# A helical minibinder against a Rhizobium DUF1311 protein

The starting design was a 90-residue, four-helix minibinder, modelled against a largely helical surface of a DUF1311 domain-containing protein from Rhizobium.

Target sequence: MATYPRLCRNDCRLEAEINVHTFGDLDMGSHSTKSATSSIALTARKIHLMVAVADSAIELDAYEANAGTKKQVLREAYADWKEMHSVDRVERDSDEWKAMMSDTHAAYQNLVYAKKNEANARRRLKTAVRNFRNCN

Starting design: MDLNGLSLEELWRGLDRALDRKERAARRGDEEARRRARVEIRDYAAANWGQARRAHASGGISRDEVVDVLRVMLAFLKFPRVREALRELQ

Folding the sequences together gives this model.
């Protein structure tokens, strides 16, 4: 129940796709009356662990996109700074470099925070995958 | 095609391969191959759903867990990151 909100982050498109797959299957004359006994036993625990993997992967995707956005904002901040100061190239550790870093510090910190969140989400995903693999 | 004999893992692999075929067909503009891949995707999804329903009917999983299988399957279809993660469960 507790992991429901992330996978169940409902939107109209996801629910419509559920309905399309469900109704499409019902009318195709399903012949799936056997074989599951020898192929796989779905357990509540394995299903819950698969949900955790899917949920963690969606979360990582969101944090990756956010970090990408912050990186682009920082790149634009550097470009704007160079234009404002009529500088074409800024050498690392020069006086111009230090001024640019100071003037764009907020955008840089936003990226650092976003990358930290992404790294944390990546670790959570790896943990979820490990938990599933270790499940009997 | 008789997908009823496949394991859950085999059904997920088949779904993944069908999605790859759809993506390749879309990149080269082959609409007929793209349509065929969509049919495969629906067939594998239906087989996954059917397996979950049978497990529920046999008392092996709850109704909520059947819904969770469907939700994971739909996440698989929509998010490339979910596909990558589920490949690692192999």
């Amino acid at each position: 129940m507790a992991t429901y909100p992330r996978l169940c982050r409902n939107d109209c498109r996801l629910e419509a796709e559920i309905n399309v797959h469900t109704f499409g299957d019902l009318d195709m004359g399903s012949h799936s009356t056997k074989s599951a006994t020898s192929s796989i036993a779905l357990t509540a625990r394995k299903i819950h662990l698969m949900v955790a993997v899917a949920d963690s992967a969606i979360e990582l995707d969101a944090y990756e996109a956010n970090a990408g956005t912050k990186k682009q904002v920082l790149r634009e901040a550097y470009a704007d700074w160079k234009e404002m100061h009529s500088v074409d190239r800024v050498e690392r550790d020069s006086d111009e470099w230090k001024a640019m870093m100071s003037d764009t510090h907020a955008a840089y910190q936003n990226l650092v925070y976003a990358k930290k969140n992404e790294a944390n989400a990546r670790r959570r995903l790896k943990t979820a995958v490990r938990n599933f693999r270790n499940c009997n | 095609m008789d997908l009823n004999g496949l394991s859950l893992e085999e059904l997920w692999r088949g779904l993944d391969r069908a999605l790859d075929r759809k993506e390749r067909a879309a990149r080269r503009g082959d609409e007929e191959a793209r349509r065929r891949a969509r049919v495969e995707i629906r067939d594998y999804a239906a087989a996954n759903w059917g397996q979950a329903r049978r497990a529920h009917a046999s008392g092996g999983i709850s109704r909520d867990e059947v819904v969770d299988v469907l939700r994971v399957m739909l996440a698989f279809l929509k998010f490339p990151r979910v596909r990558e993660a589920l490949r690692e469960l192999q």

The binder's third helix laid Val69 and Val72 across a hydrophobic patch formed by target Ile47, Met50 and Val51. From its fourth helix, Val82 met target Ala54, Ala57 and Ile58, while Arg81 formed a salt bridge with target Glu64.

All structures and rankings here came from prediction, not from measurements of binding. Each step was compared with the reference, the best design up to that point.

## 1. N4E and A52K

The variant carrying N4E and A52K ranked lower than the start. Binder Asn4, in a loop, had no stable target contact, and Ala52 in helix 2 only grazed target Leu42. The variant could not be placed reliably, so the cost of these new charges went unexplained.

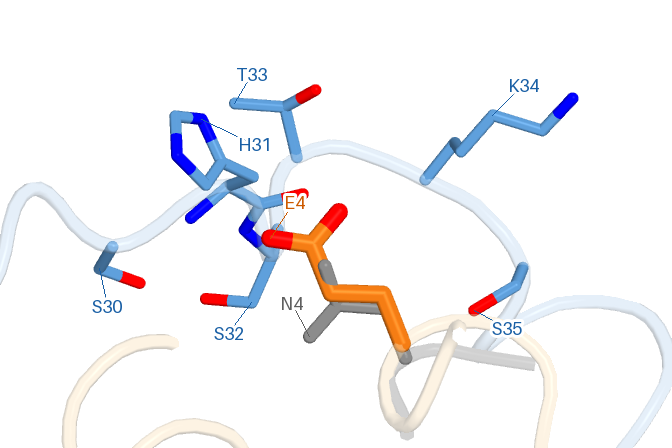
N4E overlaid on the earlier pose near target Ser30 to Ser35, with the old side chain gray, the new one orange and target residues blue. In every panel, a dashed line is a polar contact in that particular model; the description keeps to bonds found in a majority of the models.

## 2. W12I and I61V

W12I with I61V also ranked lower. Binder Trp12 in helix 1 had rested on target Met50, and the loop residue Ile61 on target Thr43 and Ile47. No dependable pose emerged, but both replacements were smaller and may have covered this patch less fully.

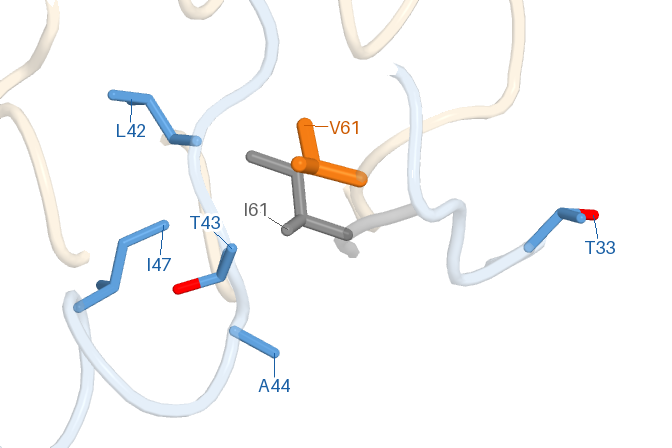
I61V with target Leu42, Thr43, Ala44 and Ile47.

## 3. N4R and R81H

Combining N4R and R81H lowered the rank. Unlike the uninvolved Asn4, binder Arg81 had lain along target Ala57, Leu60 and Asp61 and paired with target Glu64. Histidine, shorter and mostly neutral, would probably struggle to do the same, although the variant's placement was uncertain.

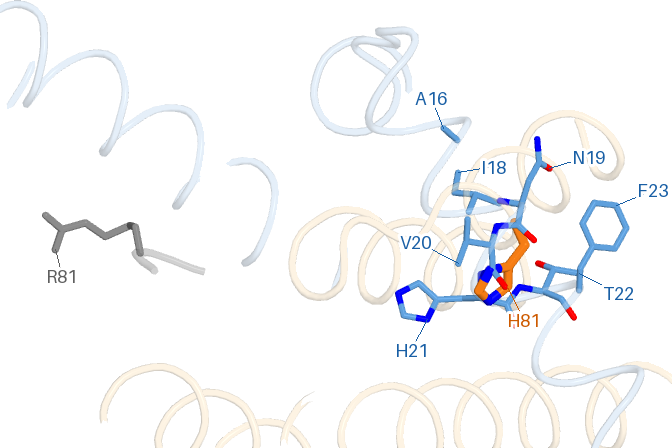
R81H overlaid on the earlier pose, with target Ala16 and Ile18 to Phe23.

## 4. G5Q and A46H

With G5Q and A46H, the design ranked higher and became the reference. Neither position had made a steady contact before. Now the loop residue Gln5 brushed target Ile40, and His46 in helix 2 brushed target Phe23 and Gly29. The binder shifted, bringing its Ala45 against target Phe23 and breaking the salt bridge from its Arg53 to target Asp25. Better packing along helix 2 may have outweighed that loss.

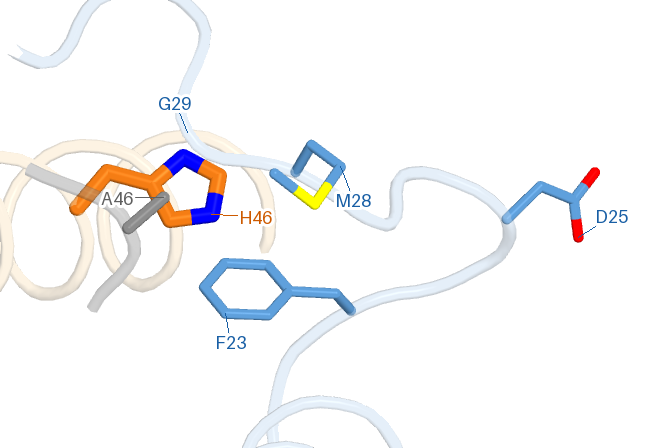
A46H with target Phe23, Asp25, Met28 and Gly29.

## 5. Q5G and L89E

Q5G and L89E together ranked far higher. Restoring Gly5 removed a faint contact with target Ile40, and Glu89, in the terminal loop, gave up the leucine's packing on target Val129 and Phe132. As the binder resettled, its Leu86 gained target Met50 and Phe132 and its Arg81 gained target Leu125, while its Glu88 lost a backbone hydrogen bond to target Arg133.

Releasing the tail may have let helix 4 sit better, though neither change was tested alone. This variant became the reference, carrying A46H and L89E forward.

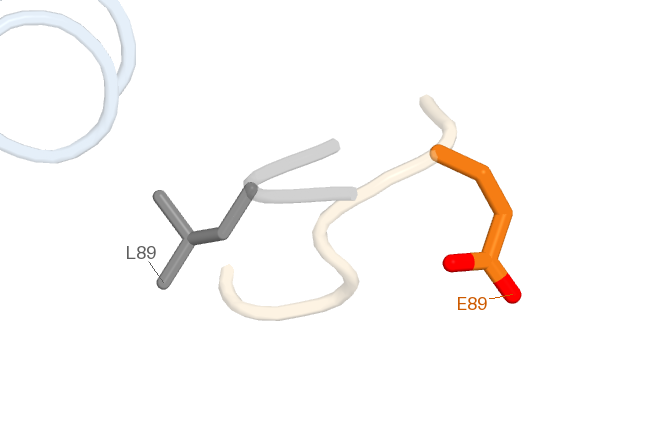
L89E, with the old binder overlaid on the new pose and no target residue near enough to draw.

## 6. L8Q and V82Y

The pairing of L8Q and V82Y ranked far lower. Binder position 8, in helix 1, moved from target Lys46 to Leu42. Val82 had fitted against target Ala54 and Ile58, whereas Tyr82 met target Val53 and Ala54 and hydrogen-bonded to the backbone of target Met50. The pose shifted, perhaps to accommodate the ring, and the reference's salt bridge between binder Glu9 and target Lys46 was lost.

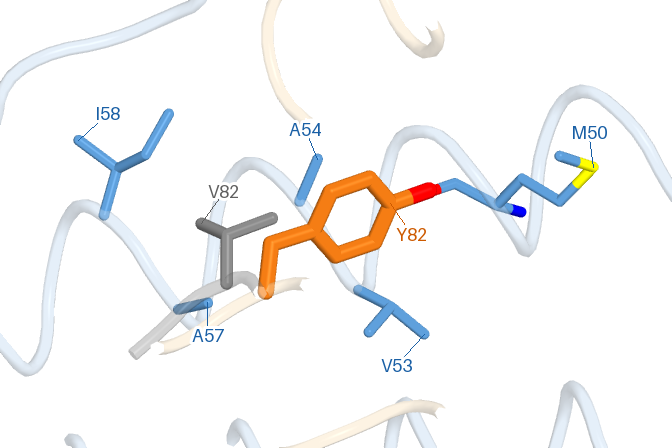
V82Y with target Met50, Val53, Ala54 and Ile58.

## 7. R53H and D68E

R53H and D68E sent the design far down the ranking. Binder position 53 made no lasting contact in either form. In helix 3, Glu68 kept the aspartate's contact with target Val51 and added a hydrogen bond to target His48. That bond apparently did not compensate for a shifted pose in which binder Glu9 again parted from target Lys46.

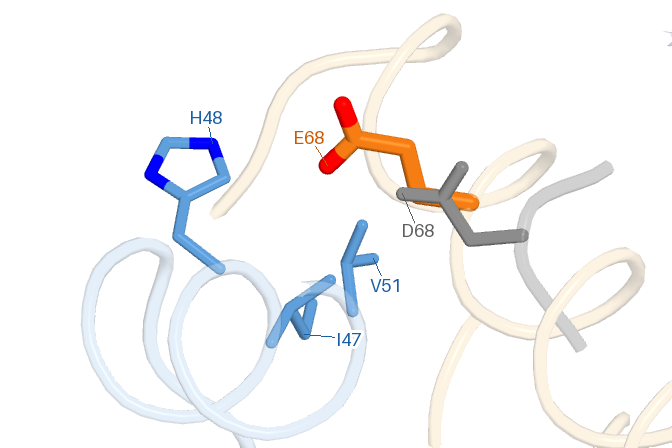
D68E with target Ile47, His48 and Val51.

## 8. H46R and K78L

The variant with H46R and K78L ranked lower. Binder Arg46 traded the histidine's packing on target Thr22 for a salt bridge with target Asp25, while position 78 stayed uninvolved. The binder moved and gained contacts with target Leu125, Phe132 and Arg133. These apparent gains did not explain the decline.

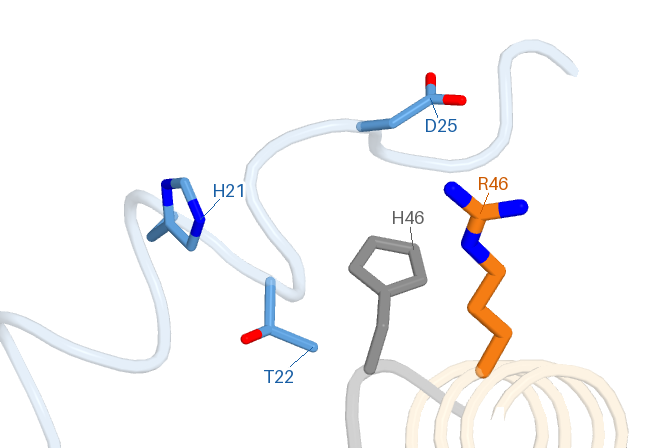
H46R with target His21, Thr22 and Asp25.

## 9. R53A and V67E

R53A with V67E ranked about level with the reference, which was retained. Neither binder position, in helices 2 and 3 respectively, engaged the target before or after, which probably explains why the altered charges were tolerated.

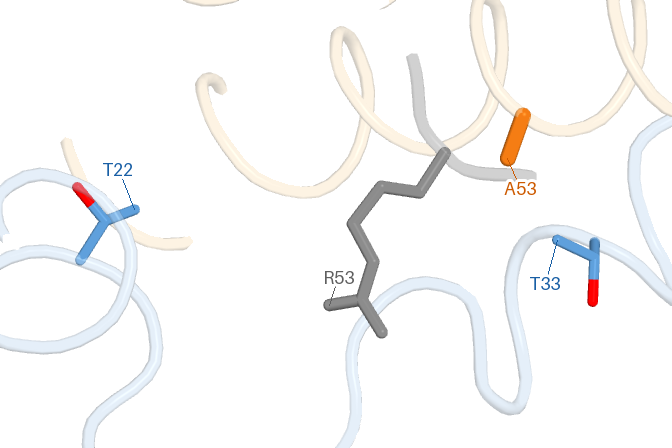
R53A with target Thr22 and Thr33.

## 10. R38Y and L86R

After R38Y and L86R, the design ranked far lower. Binder Arg38 in helix 2 had no regular partner, but Leu86 had nestled among target Met50, Val53 and Phe132. Placing a charge in that nonpolar cluster was the likelier problem, though there was no trustworthy pose to confirm it.

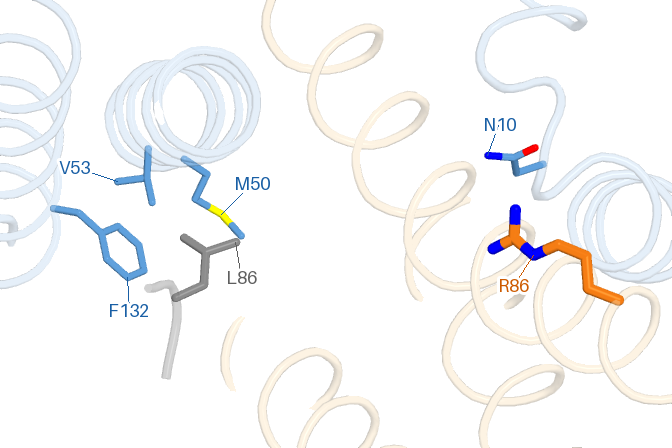
L86R overlaid on the earlier pose, with target Met50, Val53 and Phe132.

## 11. N4S and R38L

N4S plus R38L ranked far lower as well. Neither binder position held the target before or after, yet the pose moved, separating binder Glu9, Arg81 and Leu86 from target Lys46, Leu125 and Met50, respectively. The effect seemed indirect, and the local contacts gave no reason for it.

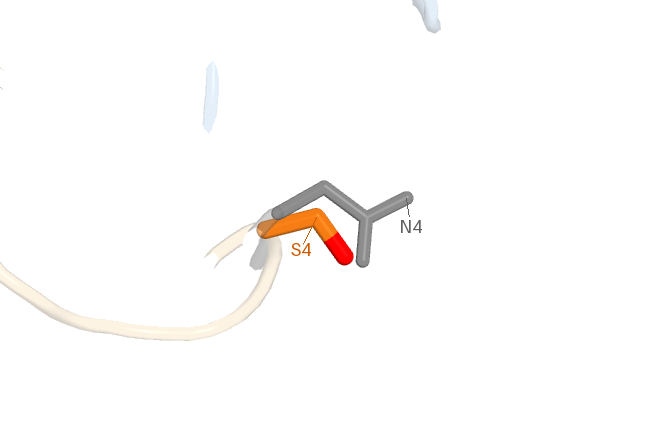
N4S, with the old binder overlaid on the new pose and no target residue within drawing range.

## 12. R63I and V67M

Two changes in helix 3, R63I and V67M, produced a much lower rank. Neither original residue had a persistent target contact, and the variant could not be positioned with confidence, leaving the cause unclear.

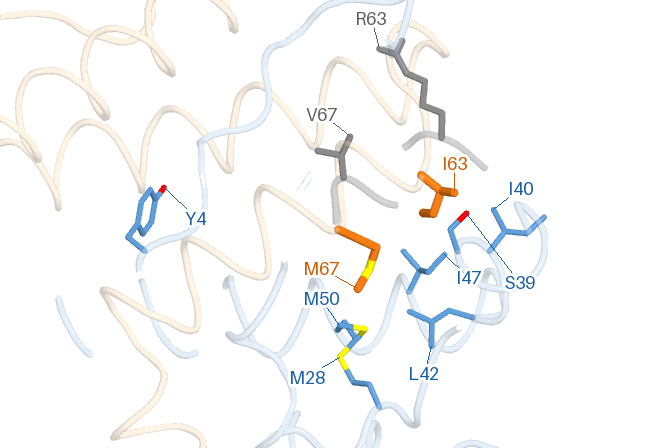
R63I and V67M with target residues including Ile40, Leu42, Ile47 and Met50.

## 13. H46Y and V72A

The H46Y and V72A variant ranked far below the reference. Binder His46 had leaned on target Thr22, and Val72 on target Met50 and Val51. The new pose was unresolved. Alanine may have left a hydrophobic gap, or tyrosine may have crowded the histidine's site.

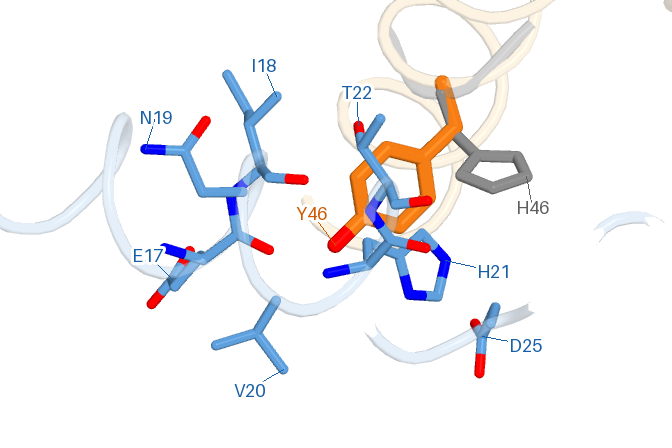
H46Y overlaid on the earlier pose, with target Glu17 to Thr22 and Asp25.

## 14. V67L and R81W

A far lower rank followed V67L and R81W. Binder Val67 had no steady partner, whereas Arg81 in this reference formed salt bridges with target Asp61 and Glu64 and lay against target Ala57, Leu60 and Leu125. Tryptophan cannot supply that charge, a plausible reason why no reliable pose was found.

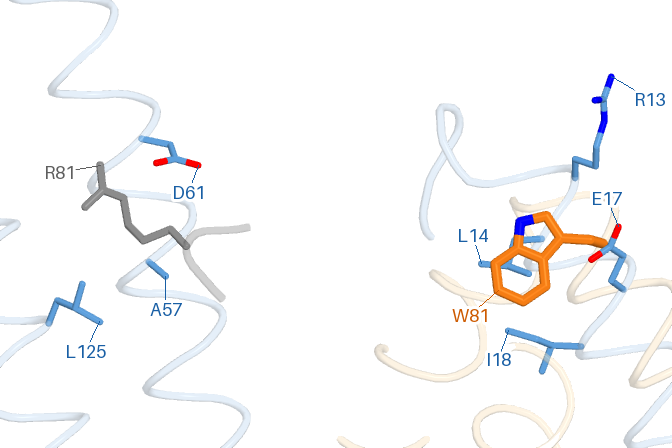
R81W overlaid on the earlier pose, with target residues including Ala57, Asp61 and Leu125.

## 15. R54W and A85L

R54W together with A85L ranked far lower. In helix 2, Trp54 replaced a glancing contact with target Ser32 by packing on target Ala36. In helix 4, Leu85 firmed up the alanine's light contacts with target Val53, Leu125 and Val129 and made a backbone hydrogen bond to target Arg133. However, the binder shifted and its Arg81 lost target Leu125, suggesting that the added bulk disturbed the existing fit.

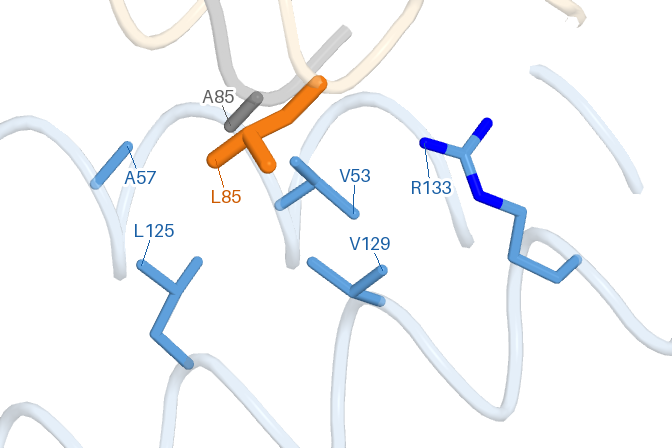
A85L with target Val53, Leu125, Val129 and Arg133.

## 16. E9R and F79D

With E9R and F79D, the rank fell steeply. Binder Glu9 had paired with target Lys46, and the loop residue Phe79 had covered target Ile58. No credible pose remained. Arginine could have turned attraction into repulsion, and aspartate would be a poor partner for a hydrocarbon side chain.

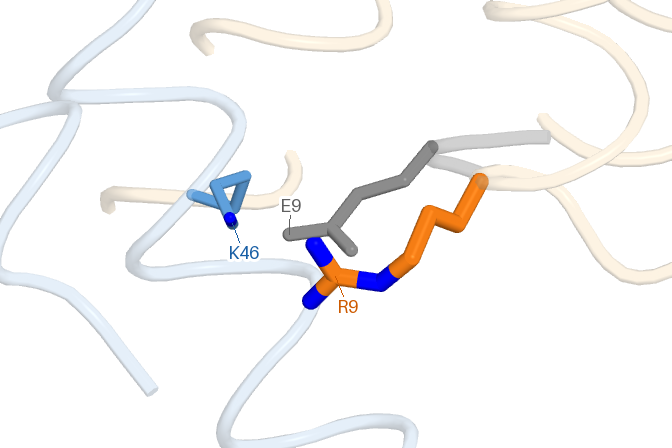
E9R overlaid on the earlier pose, with target Lys46.

## 17. R71Q and L77M

R71Q and L77M, both in helix 3, ranked much lower. Binder Arg71 had rested against target Leu7, while Leu77 had no stable target contact. Glutamine may have lacked the reach, or methionine may have altered the binder's own packing, but the pose was too uncertain to tell.

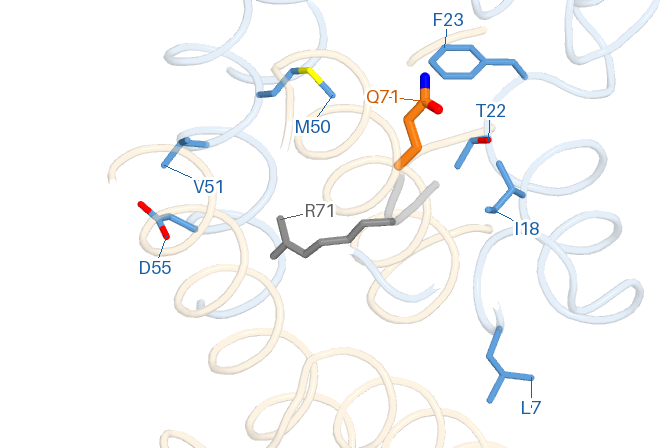
R71Q with target residues including Leu7, Met50, Val51 and Asp55.

## 18. L77N and R81H

The design bearing L77N and R81H ranked far lower. It had no dependable pose, but histidine probably sacrificed the salt bridges from binder Arg81 to target Asp61 and Glu64. Although binder Leu77 had not engaged the target, a polar asparagine there might also have unsettled helix 3.

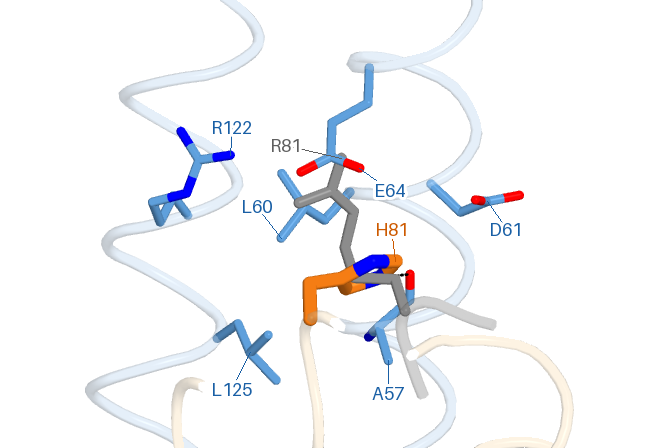
R81H with target Ala57, Leu60, Asp61, Glu64, Arg122 and Leu125.

## What the predictions favored

The best design came from step 5. It differed from the start only by A46H and L89E, ranked far higher, and had a confidently predicted interface.

Final design: MDLNGLSLEELWRGLDRALDRKERAARRGDEEARRRARVEIRDYAHANWGQARRAHASGGISRDEVVDVLRVMLAFLKFPRVREALREEQ

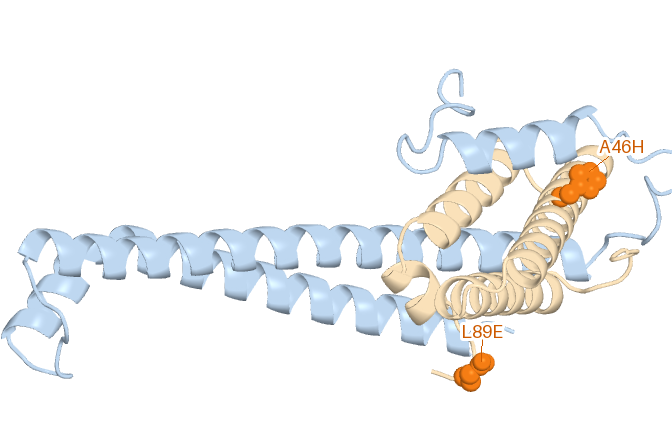
The final complex, with the target pale blue, the binder pale orange and the side chains changed by A46H and L89E as orange spheres.

The predictions favored nonpolar coverage of the target helix running from Ile47 to Ile58. Binder Ile61 and Val69 covered target Ile47, binder Trp12, Val72 and Leu86 gathered around target Met50, and binder Phe79 and Val82 met target Ile58. Complementary charges flanked this strip, with an acid at binder position 9 for target Lys46 and a long, basic arginine at binder position 81 for target Asp61 and Glu64. The preferred binder also had histidine at position 46, against target Thr22, and a free glutamate at position 89.

Because changes came in pairs, the lessons for single positions remain inferences. The rankings argued against replacing binder Arg81, shrinking or charging the hydrophobic contact residues, and adding bulk at binder positions 82 and 85. Added contacts did not ensure a higher rank when the pose moved, and even positions away from the interface were not reliably free to vary.